# Fitting a minibinder to a TetR family regulator

How does a small protein cover a surface where oily side chains lie among charged ones? Burying hydrocarbon releases water to advantage, while burying a charge without a partner is costly. A largely helical site on a TetR family transcriptional regulator from *Labilithrix luteola* poses this problem to a 69-residue, three-helix minibinder.

Every structure and effect here comes from a computed assessment of the interface, with nothing measured.

Target sequence: MVFAFDPALSRAKHGERKQPLQARSQATVDAILEATLQVLDNVGLQKLTTTRVAERAGVSVGTLYQYFQDKASLVAALRELDRQRMLATLSAVTSAHRGRPVEEGIRAIITTTLAIKHSMRSYRLAFSEADRDALGPLVDVLLPLLPVKQAPMRAAMLLAALDGPVVYAAKHRPSLLNSTEFVDELCSIAMGYIERCKKQDRATKSASETSR

Starting binder: SVYLSGNNIMLLHIAIYLASYPLKKLPKKTYEKIRDEAIDKVLEIIKGYPEEDREIVKKVLEVFKELVA

This is the structural model for those sequences.
């Protein structure tokens, strides 16, 4: 399931009531944003123009201006689309796997995340983003709450181990982001590490009980 | 790097998922207290952040609260 951009949220800065064209708007906005991603992929950020986007989307320039006044508005809408898709999709996956084995949830999160990154790749390549510093405090608060000291180390290692290959692929091998083989390898890394940790915990518990 | 923001959201959801399992093994009143204190601490830290960043963090905190509800 792919979550759609809400153009009313993007225009809320003007303090206006809903505009007359919003009722026909969602399919048109979606087409414009997909065209923007395609134009970015073909010609890059410097050559991105509203005229090229309108041509690619199959809409008049006048129609495009009803929704997006300039190039900066298109870029802002892509940023918001990326954020909305990632958060909404991961929240849905996380909720659907509540109470299920953690391995299934992690696999679903990895699979969904890479699909979204691939669909947004031209935006993400064009813009270096440091906006995830807002997430640092949450990780720093959550990891110490684990009831065993080894759990913070294990979580940090797993997170670092998954991050490296994704960053490498994004920079050097972008077709990997859409590869089922790459997803399988990431899942194997995560699940293999988790299973080894479980085995270590069982072996330690058995040895302690035996030595009583 | 170019994909750090998407990786950070994925990594944060994995961290939340991993944290929720040990917390759920505690008595309900105990893990609810720990959960709510962590949420309050994060909300205090982000007060100076831009509104769009605070909205991201608040949505992730809603997921955390749901997982350990």
């Amino acid at each position: 399931m792919v979550f759609a951009f809400d153009p009313a949220l993007s225009r809320a800065k003007h303090g206006e009531r809903k505009q007359p064209l919003q009722a026909r708007s969602q399919a048109t906005v979606d087409a414009i944003l997909e065209a923007t991603l395609q134009v970015l992929d073909n010609v890059g950020l410097q050559k991105l123009t509203t005229t090229r986007v309108a041509e690619r989307a199959g809409v008049s320039v006048g129609t495009l201006y009803q929704y997006f006044q300039d190039k900066a508005s298109l870029v802002a809408a892509l940023r918001e689309l990326d954020r909305q898709r990632m958060l909404a999709t991961l929240s849905a996956v996380t909720s659907a796997h509540r109470g299920r084995p953690v391995e299934e949830g992690i696999r679903a999160i990895i699979t969904t995340t890479l699909a979204i990154k691939h669909s947004m790749r031209s935006y993400r390549l064009a813009f270096s983003e440091a906006d995830r510093d807002a997430l640092g405090p949450l990780v720093d608060v959550l990891l110490p709450l684990l009831p065993v000291k080894q759990a913070p180390m294990r979580a940090a290692m797993l997170l670092a181990a998954l991050d490296g290959p994704v960053v490498y692929a994004a920079k050097h091998r972008p077709s990997l982001l859409n590869s089922t083989e790459f997803v399988d390898e990431l899942c194997s890394i995560a699940m293999g590490y988790i299973e080894r940790c479980k085995k270590q915990d069982r072996a330690t518990k058995s040895a302690s009980e035996t030595s009583r | 790097s170019v994909y750090l923001s998407g990786n950070n959201i994925m990594l944060l959801h994995i961290a939340i998922y991993l944290a929720s399992y040990p917390l759920k093994k505690l008595p309900k009143k105990t893990y609810e207290k720990i959960r709510d204190e962590a949420i309050d601490k994060v909300l205090e830290i982000i007060k100076g952040y831009p509104e769009e960043d605070r909205e991201i963090v608040k949505k992730v905190l809603e997921v955390f609260k749901e997982l350990v509800a």

Each step makes its substitutions in the binder, starting from the best design so far, and is compared with that design.

## Step 1: p.Tyr3Lys + p.Val42Glu

What happens when charges enter the opening loop and helix 2?

Prediction: The pair is computed to be unfavorable. Binder Tyr3 lies against target Arg124 and Leu125, and binder Val42 against target Leu138 and Val141. Glutamate plausibly suits those nonpolar neighbors poorly, but the variant cannot be placed reliably, and neither substitution is isolated.

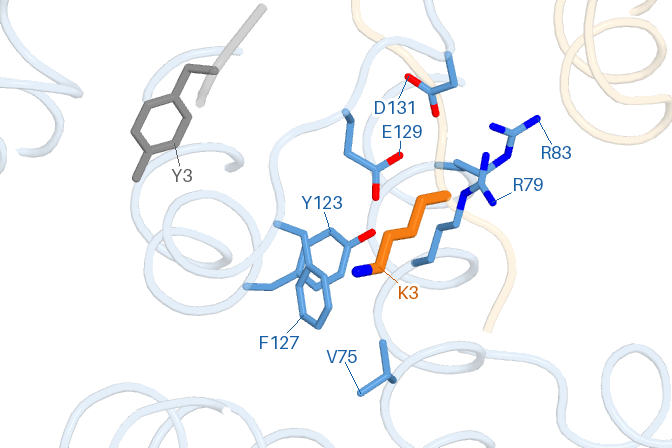
The p.Tyr3Lys substitution is overlaid on the earlier pose near target Arg79, Tyr123 and Glu129, with the old side chain gray, the new orange and target residues blue. Dashes in these pictures mark polar contacts in a single prediction; the text goes by what most predictions agree on, which may be fewer bonds.

## Step 2: p.Leu4Phe + p.Tyr17Ala

What if the opening loop gains a ring while helix 1 gives one up?

Prediction: This exchange is computed to be unfavorable, and no dependable pose emerges. Binder Leu4 only grazes target Glu129, whereas binder Tyr17 meets target Thr94, His97, Val102 and Gly105 and hydrogen-bonds to the His97 backbone. Losing that tyrosine seems the likelier cause.

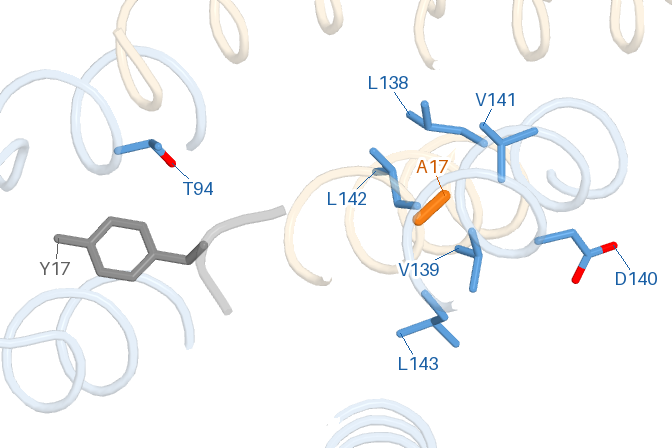
The p.Tyr17Ala substitution is overlaid on the earlier pose, with target Thr94, Leu138 and Leu142.

## Step 3: p.Tyr31Arg

How does arginine compare with tyrosine in helix 2?

Prediction: Arginine is computed to be strongly favorable and is carried forward. Neither side chain touches the target consistently. Elsewhere, binder Tyr17 and Leu18 gain contact with target Ile109 and Ile194, respectively, and binder Tyr49 hydrogen-bonds to the backbone of target Ala134. The effect may be indirect, since local contacts do not explain it.

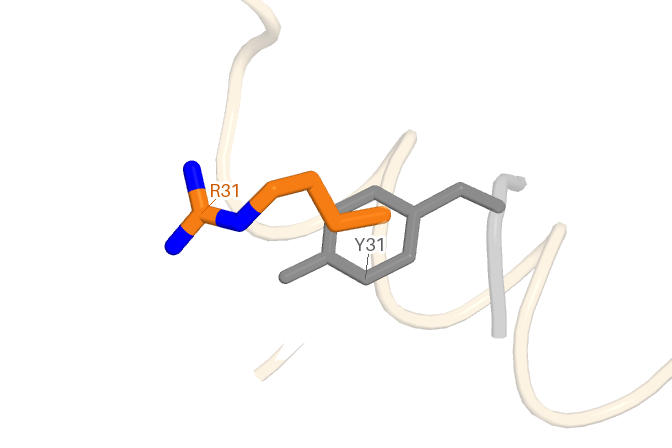
The p.Tyr31Arg substitution appears with no target residue near enough to draw.

## Step 4: p.Tyr21Gln

What does an amide do in place of a ring late in helix 1?

Prediction: Glutamine is computed to be unfavorable. It reaches target Val102, where tyrosine in this comparison merely brushes target Gly99, but binder Tyr17 loses its packing against target His97. Perhaps the ring helps position that neighbor one helical turn away.

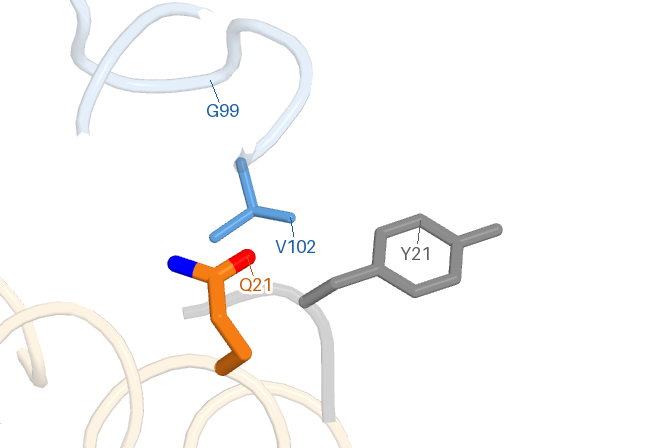
The p.Tyr21Gln substitution is shown beside target Gly99 and Val102.

## Step 5: p.Lys24Ala + p.Ala38Phe

Suppose a side chain shrinks in helix 1 and another grows in helix 2: what follows?

Prediction: The combination is computed to be favorable, and both substitutions are kept. Binder position 24 has no persistent contact either way. Binder Ala38 scarcely reaches target Leu142 and Leu145, while phenylalanine rests on both and on target Val141. Longer reach toward this nonpolar patch may help, though the two contributions cannot be separated.

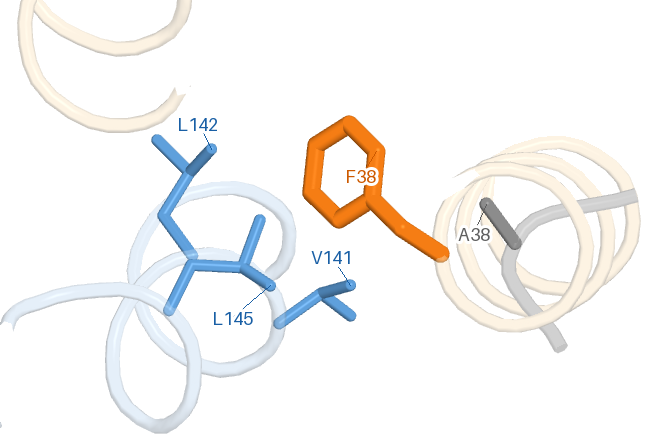
The p.Ala38Phe substitution is shown with target Val141, Leu142 and Leu145.

## Step 6: p.Ile9Lys + p.Tyr21Lys

How does helix 1 respond to two lysines?

Prediction: They are computed to be strongly unfavorable, leaving the binder's placement uncertain. Binder Ile9 sits against target Met86 and Leu87. Binder Tyr21, in this comparison, touches target Val102 and hydrogen-bonds to the backbone of target Arg100. Either lysine could be paying to shed water beside nonpolar groups.

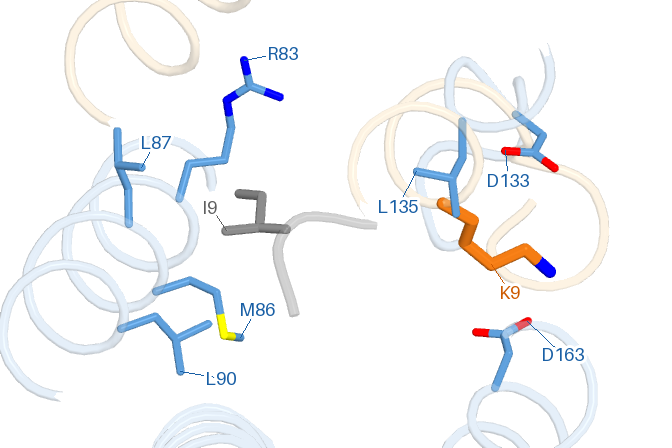
The p.Ile9Lys substitution is overlaid on the earlier pose near target Arg83, Met86 and Leu87.

## Step 7: p.Tyr3Phe + p.Lys41Arg

What comes of conservative exchanges in the opening loop and helix 2?

Prediction: The result is computed to be roughly neutral, and neither is kept. Binder Tyr3 contacts target Arg79 and Arg83, hydrogen-bonding to the former. Phenylalanine, lacking the hydroxyl, lies against target Arg132 instead. Both residues at binder position 41 touch target Val141, suggesting that either long side chain serves.

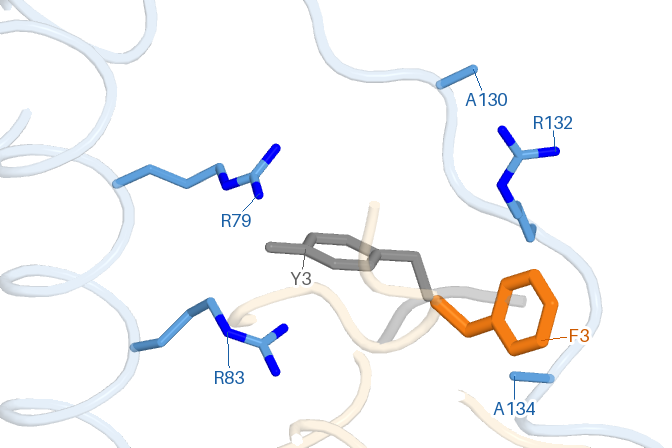
The p.Tyr3Phe substitution is shown among target Arg79, Arg83 and Arg132.

## Step 8: p.Tyr3Phe + p.Asn7Lys

And if that phenylalanine accompanies a lysine early in helix 1?

Prediction: This pairing is computed to be unfavorable. Binder Asn7 hydrogen-bonds to target Lys117 and Asp163. In a shifted pose, lysine bonds through its backbone to target Lys117 and forms a salt bridge with target Glu129, but gives up Asp163, which binder Phe3 only skims. Step 7 tolerates Phe3, so suspicion falls on losing the amide, which can both donate and accept hydrogen bonds.

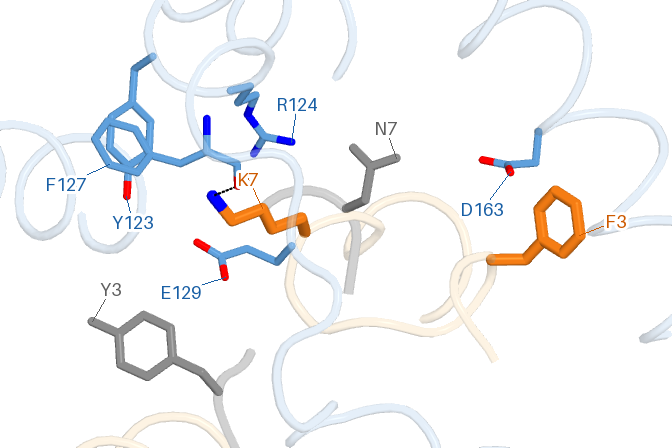
For p.Tyr3Phe + p.Asn7Lys, the old binder is overlaid on the new pose near target Arg124, Glu129 and Asp163.

## Step 9: p.His13Ile + p.Lys59Phe

What is the effect of making helices 1 and 3 oilier?

Prediction: It is computed to be about neutral, so the best design so far stands. Binder His13 touches target Leu90, Thr94 and Ile109 and hydrogen-bonds to target Ser91; isoleucine retains only Leu90. At binder position 59, phenylalanine keeps target Leu87 and adds Leu90 and Ser91. Gains may offset losses, although the pose also differs.

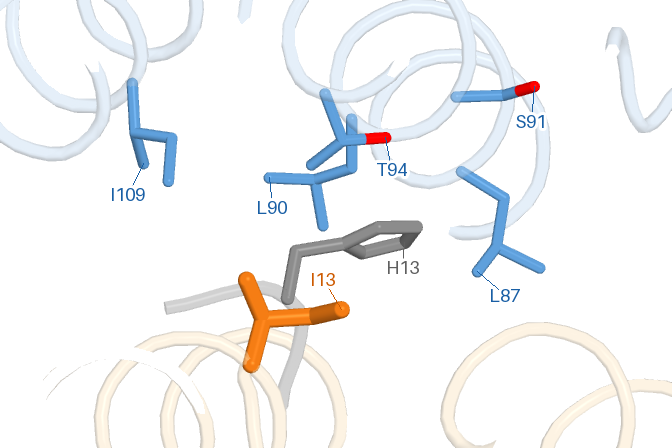
The p.His13Ile substitution is shown with target Leu90, Ser91, Thr94 and Ile109.

## Step 10: p.Phe38Asn + p.Glu66Pro

What about an amide in helix 2 and a proline late in helix 3?

Prediction: Little change is computed, and the pair is set aside. Binder Asn38 still reaches target Val141 and Leu145, though not Leu142. Proline forfeits the hydrogen bonds from binder Glu66 to target Ser95 and Arg98. The contacts leave this tolerance unexplained, but a ring at position 38 appears dispensable.

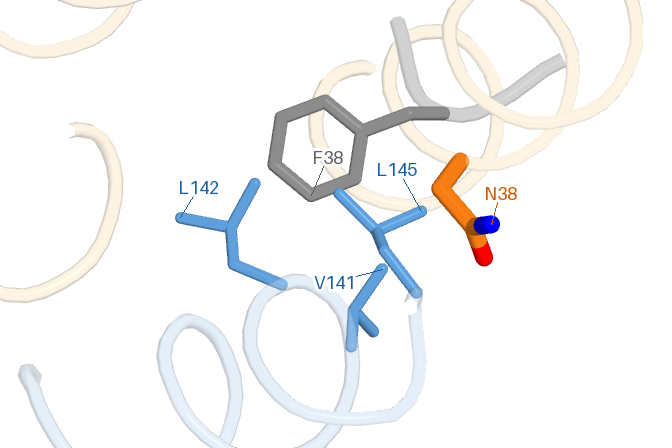
The p.Phe38Asn substitution is shown beside target Val141, Leu142 and Leu145.

## Step 11: p.Tyr49Trp + p.Glu52Lys

How do a larger ring in the loop before helix 3 and a charge reversal within that helix fare?

Prediction: Together they are computed to be favorable, and both go forward. Binder Trp49 gives up tyrosine's hydrogen bond to target Ala134 but still touches it and adds target Leu138. Binder Glu52 sits near the like-charged target Glu80, against which lysine now rests. Broader packing, relief of repulsion, or both could be responsible.

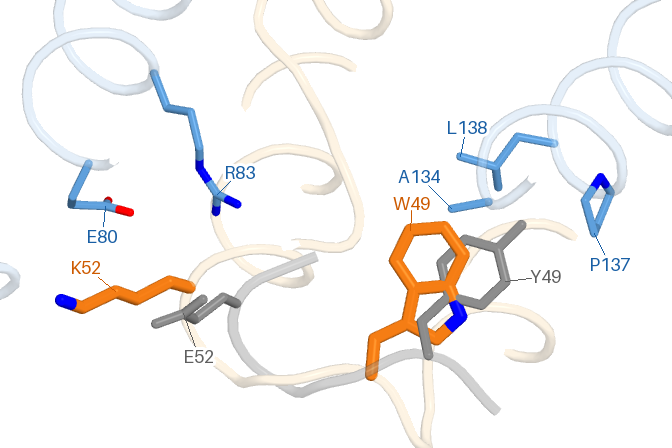
The p.Tyr49Trp + p.Glu52Lys pair is shown with target Glu80, Ala134 and Leu138.

## Step 12: p.Val57Trp + p.Lys59Tyr

What do two new aromatic residues do for helix 3?

Prediction: Their effect is computed to be strongly unfavorable. Binder Val57 hardly meets target Leu138, while tryptophan presses on it and Leu142; binder position 59 keeps target Leu87. However, the pose moves, and binder Asn7 loses its hydrogen bonds to target Lys117 and Asp163. Since step 9 tolerates a ring at 59, crowding by tryptophan is a reasonable guess.

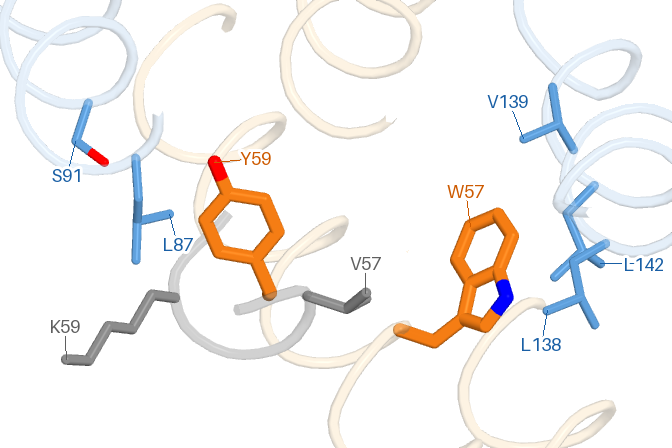
The p.Val57Trp + p.Lys59Tyr pair is shown with target Leu87, Leu138 and Leu142.

## Step 13: p.Leu18Arg + p.Phe64Leu

What results from a charge in helix 1 and a smaller hydrophobe in helix 3?

Prediction: A strongly unfavorable change is computed. Binder Leu18 nestles against target Ile106 and Ile194, and binder Phe64 grazes target Leu145. Neither replacement holds a lasting contact, and the binder shifts. Arginine probably suits the isoleucine patch poorly, though it is not tested alone.

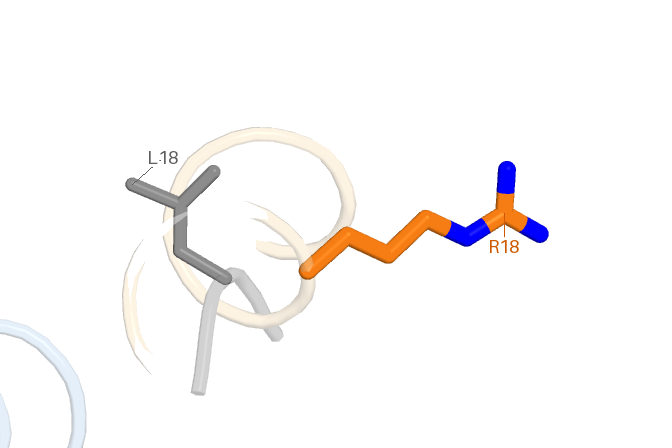
For p.Leu18Arg, the old binder is overlaid on the new pose, with no target residue near enough to draw.

## Step 14: p.Ile9Trp + p.Trp49Ser

What if tryptophan leaves the loop and appears in helix 1?

Prediction: The move is computed to be unfavorable. Binder Ile9 touches target Arg83 and Met86, while tryptophan meets target Met86, Leu87 and Leu135. Binder Ser49 lets go of target Ala134 and Leu138. Lost loop packing may be the cost, but so may bulk at position 9.

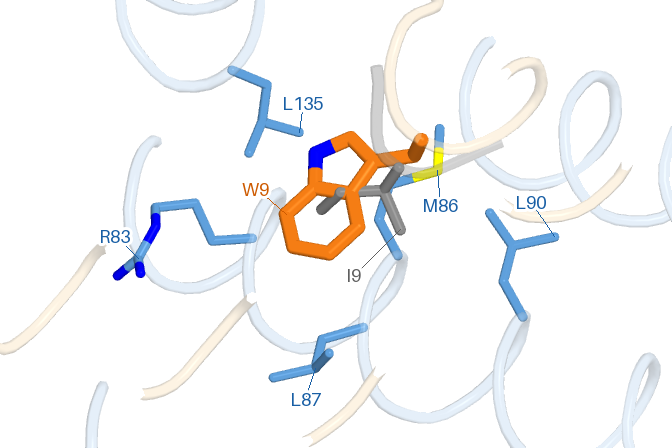
The p.Ile9Trp substitution is shown among target Met86, Leu87 and Leu135.

## Step 15: p.Leu12Val

Does one carbon fewer in helix 1 matter?

Prediction: Valine is computed to be unfavorable. Binder Leu12 spans target Leu135 and Leu138, whereas valine contacts target Leu138 and Val139 in a displaced pose. Shorter reach, or branching close to the helical backbone, may disturb the fit.

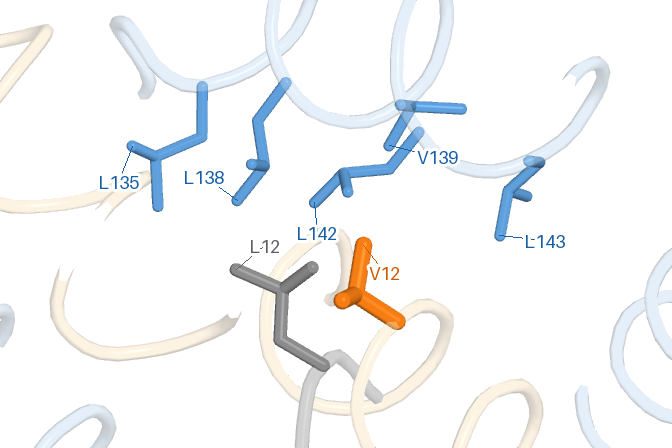
The p.Leu12Val substitution is shown with target Leu135, Leu138 and Val139.

## What does this target want from a binder?

The overall best design comes from step 11 and carries p.Lys24Ala + p.Tyr31Arg + p.Ala38Phe + p.Tyr49Trp + p.Glu52Lys. It is computed to be far more favorable than the start, with a confidently modelled interface.

Final binder: SVYLSGNNIMLLHIAIYLASYPLAKLPKKTREKIRDEFIDKVLEIIKGWPEKDREIVKKVLEVFKELVA

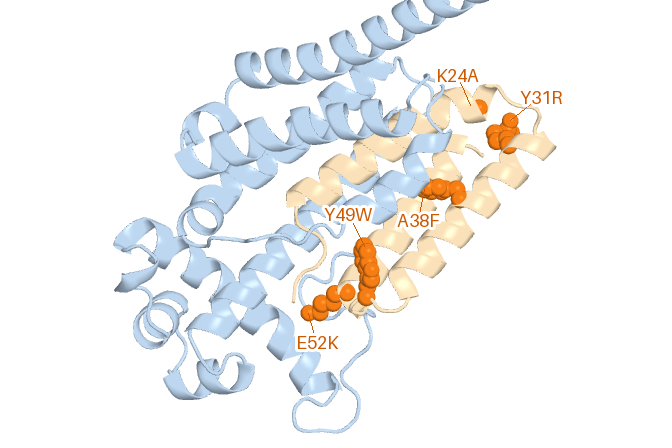
The final complex shows the target in pale blue and the binder in pale orange, with side chains that differ from the start as orange spheres.

The predictions favor a nonpolar face on binder helix 1: Ile9 against target Met86, Leu12 against target Leu135 and Leu138, and Leu18 against target Ile106 and Ile194. Hydrogen bonds flank it, from the amide of binder Asn7 to target Lys117 and Asp163, and from binder Tyr17 and Tyr21 to the target backbone around Arg100.

Around this core, they favor binder side chains that reach the target Val141 and Leu145 patch from position 38, a large ring at 49, and lysine at 52 facing target Glu80, all inferred from paired substitutions. They also strongly favor binder Arg31, which has no steady contact.

The predictions argue against charges facing nonpolar patches, against shortening binder Leu12 or Tyr17, and, tentatively, against great bulk at binder position 57, where new contacts come with a shift of the whole binder.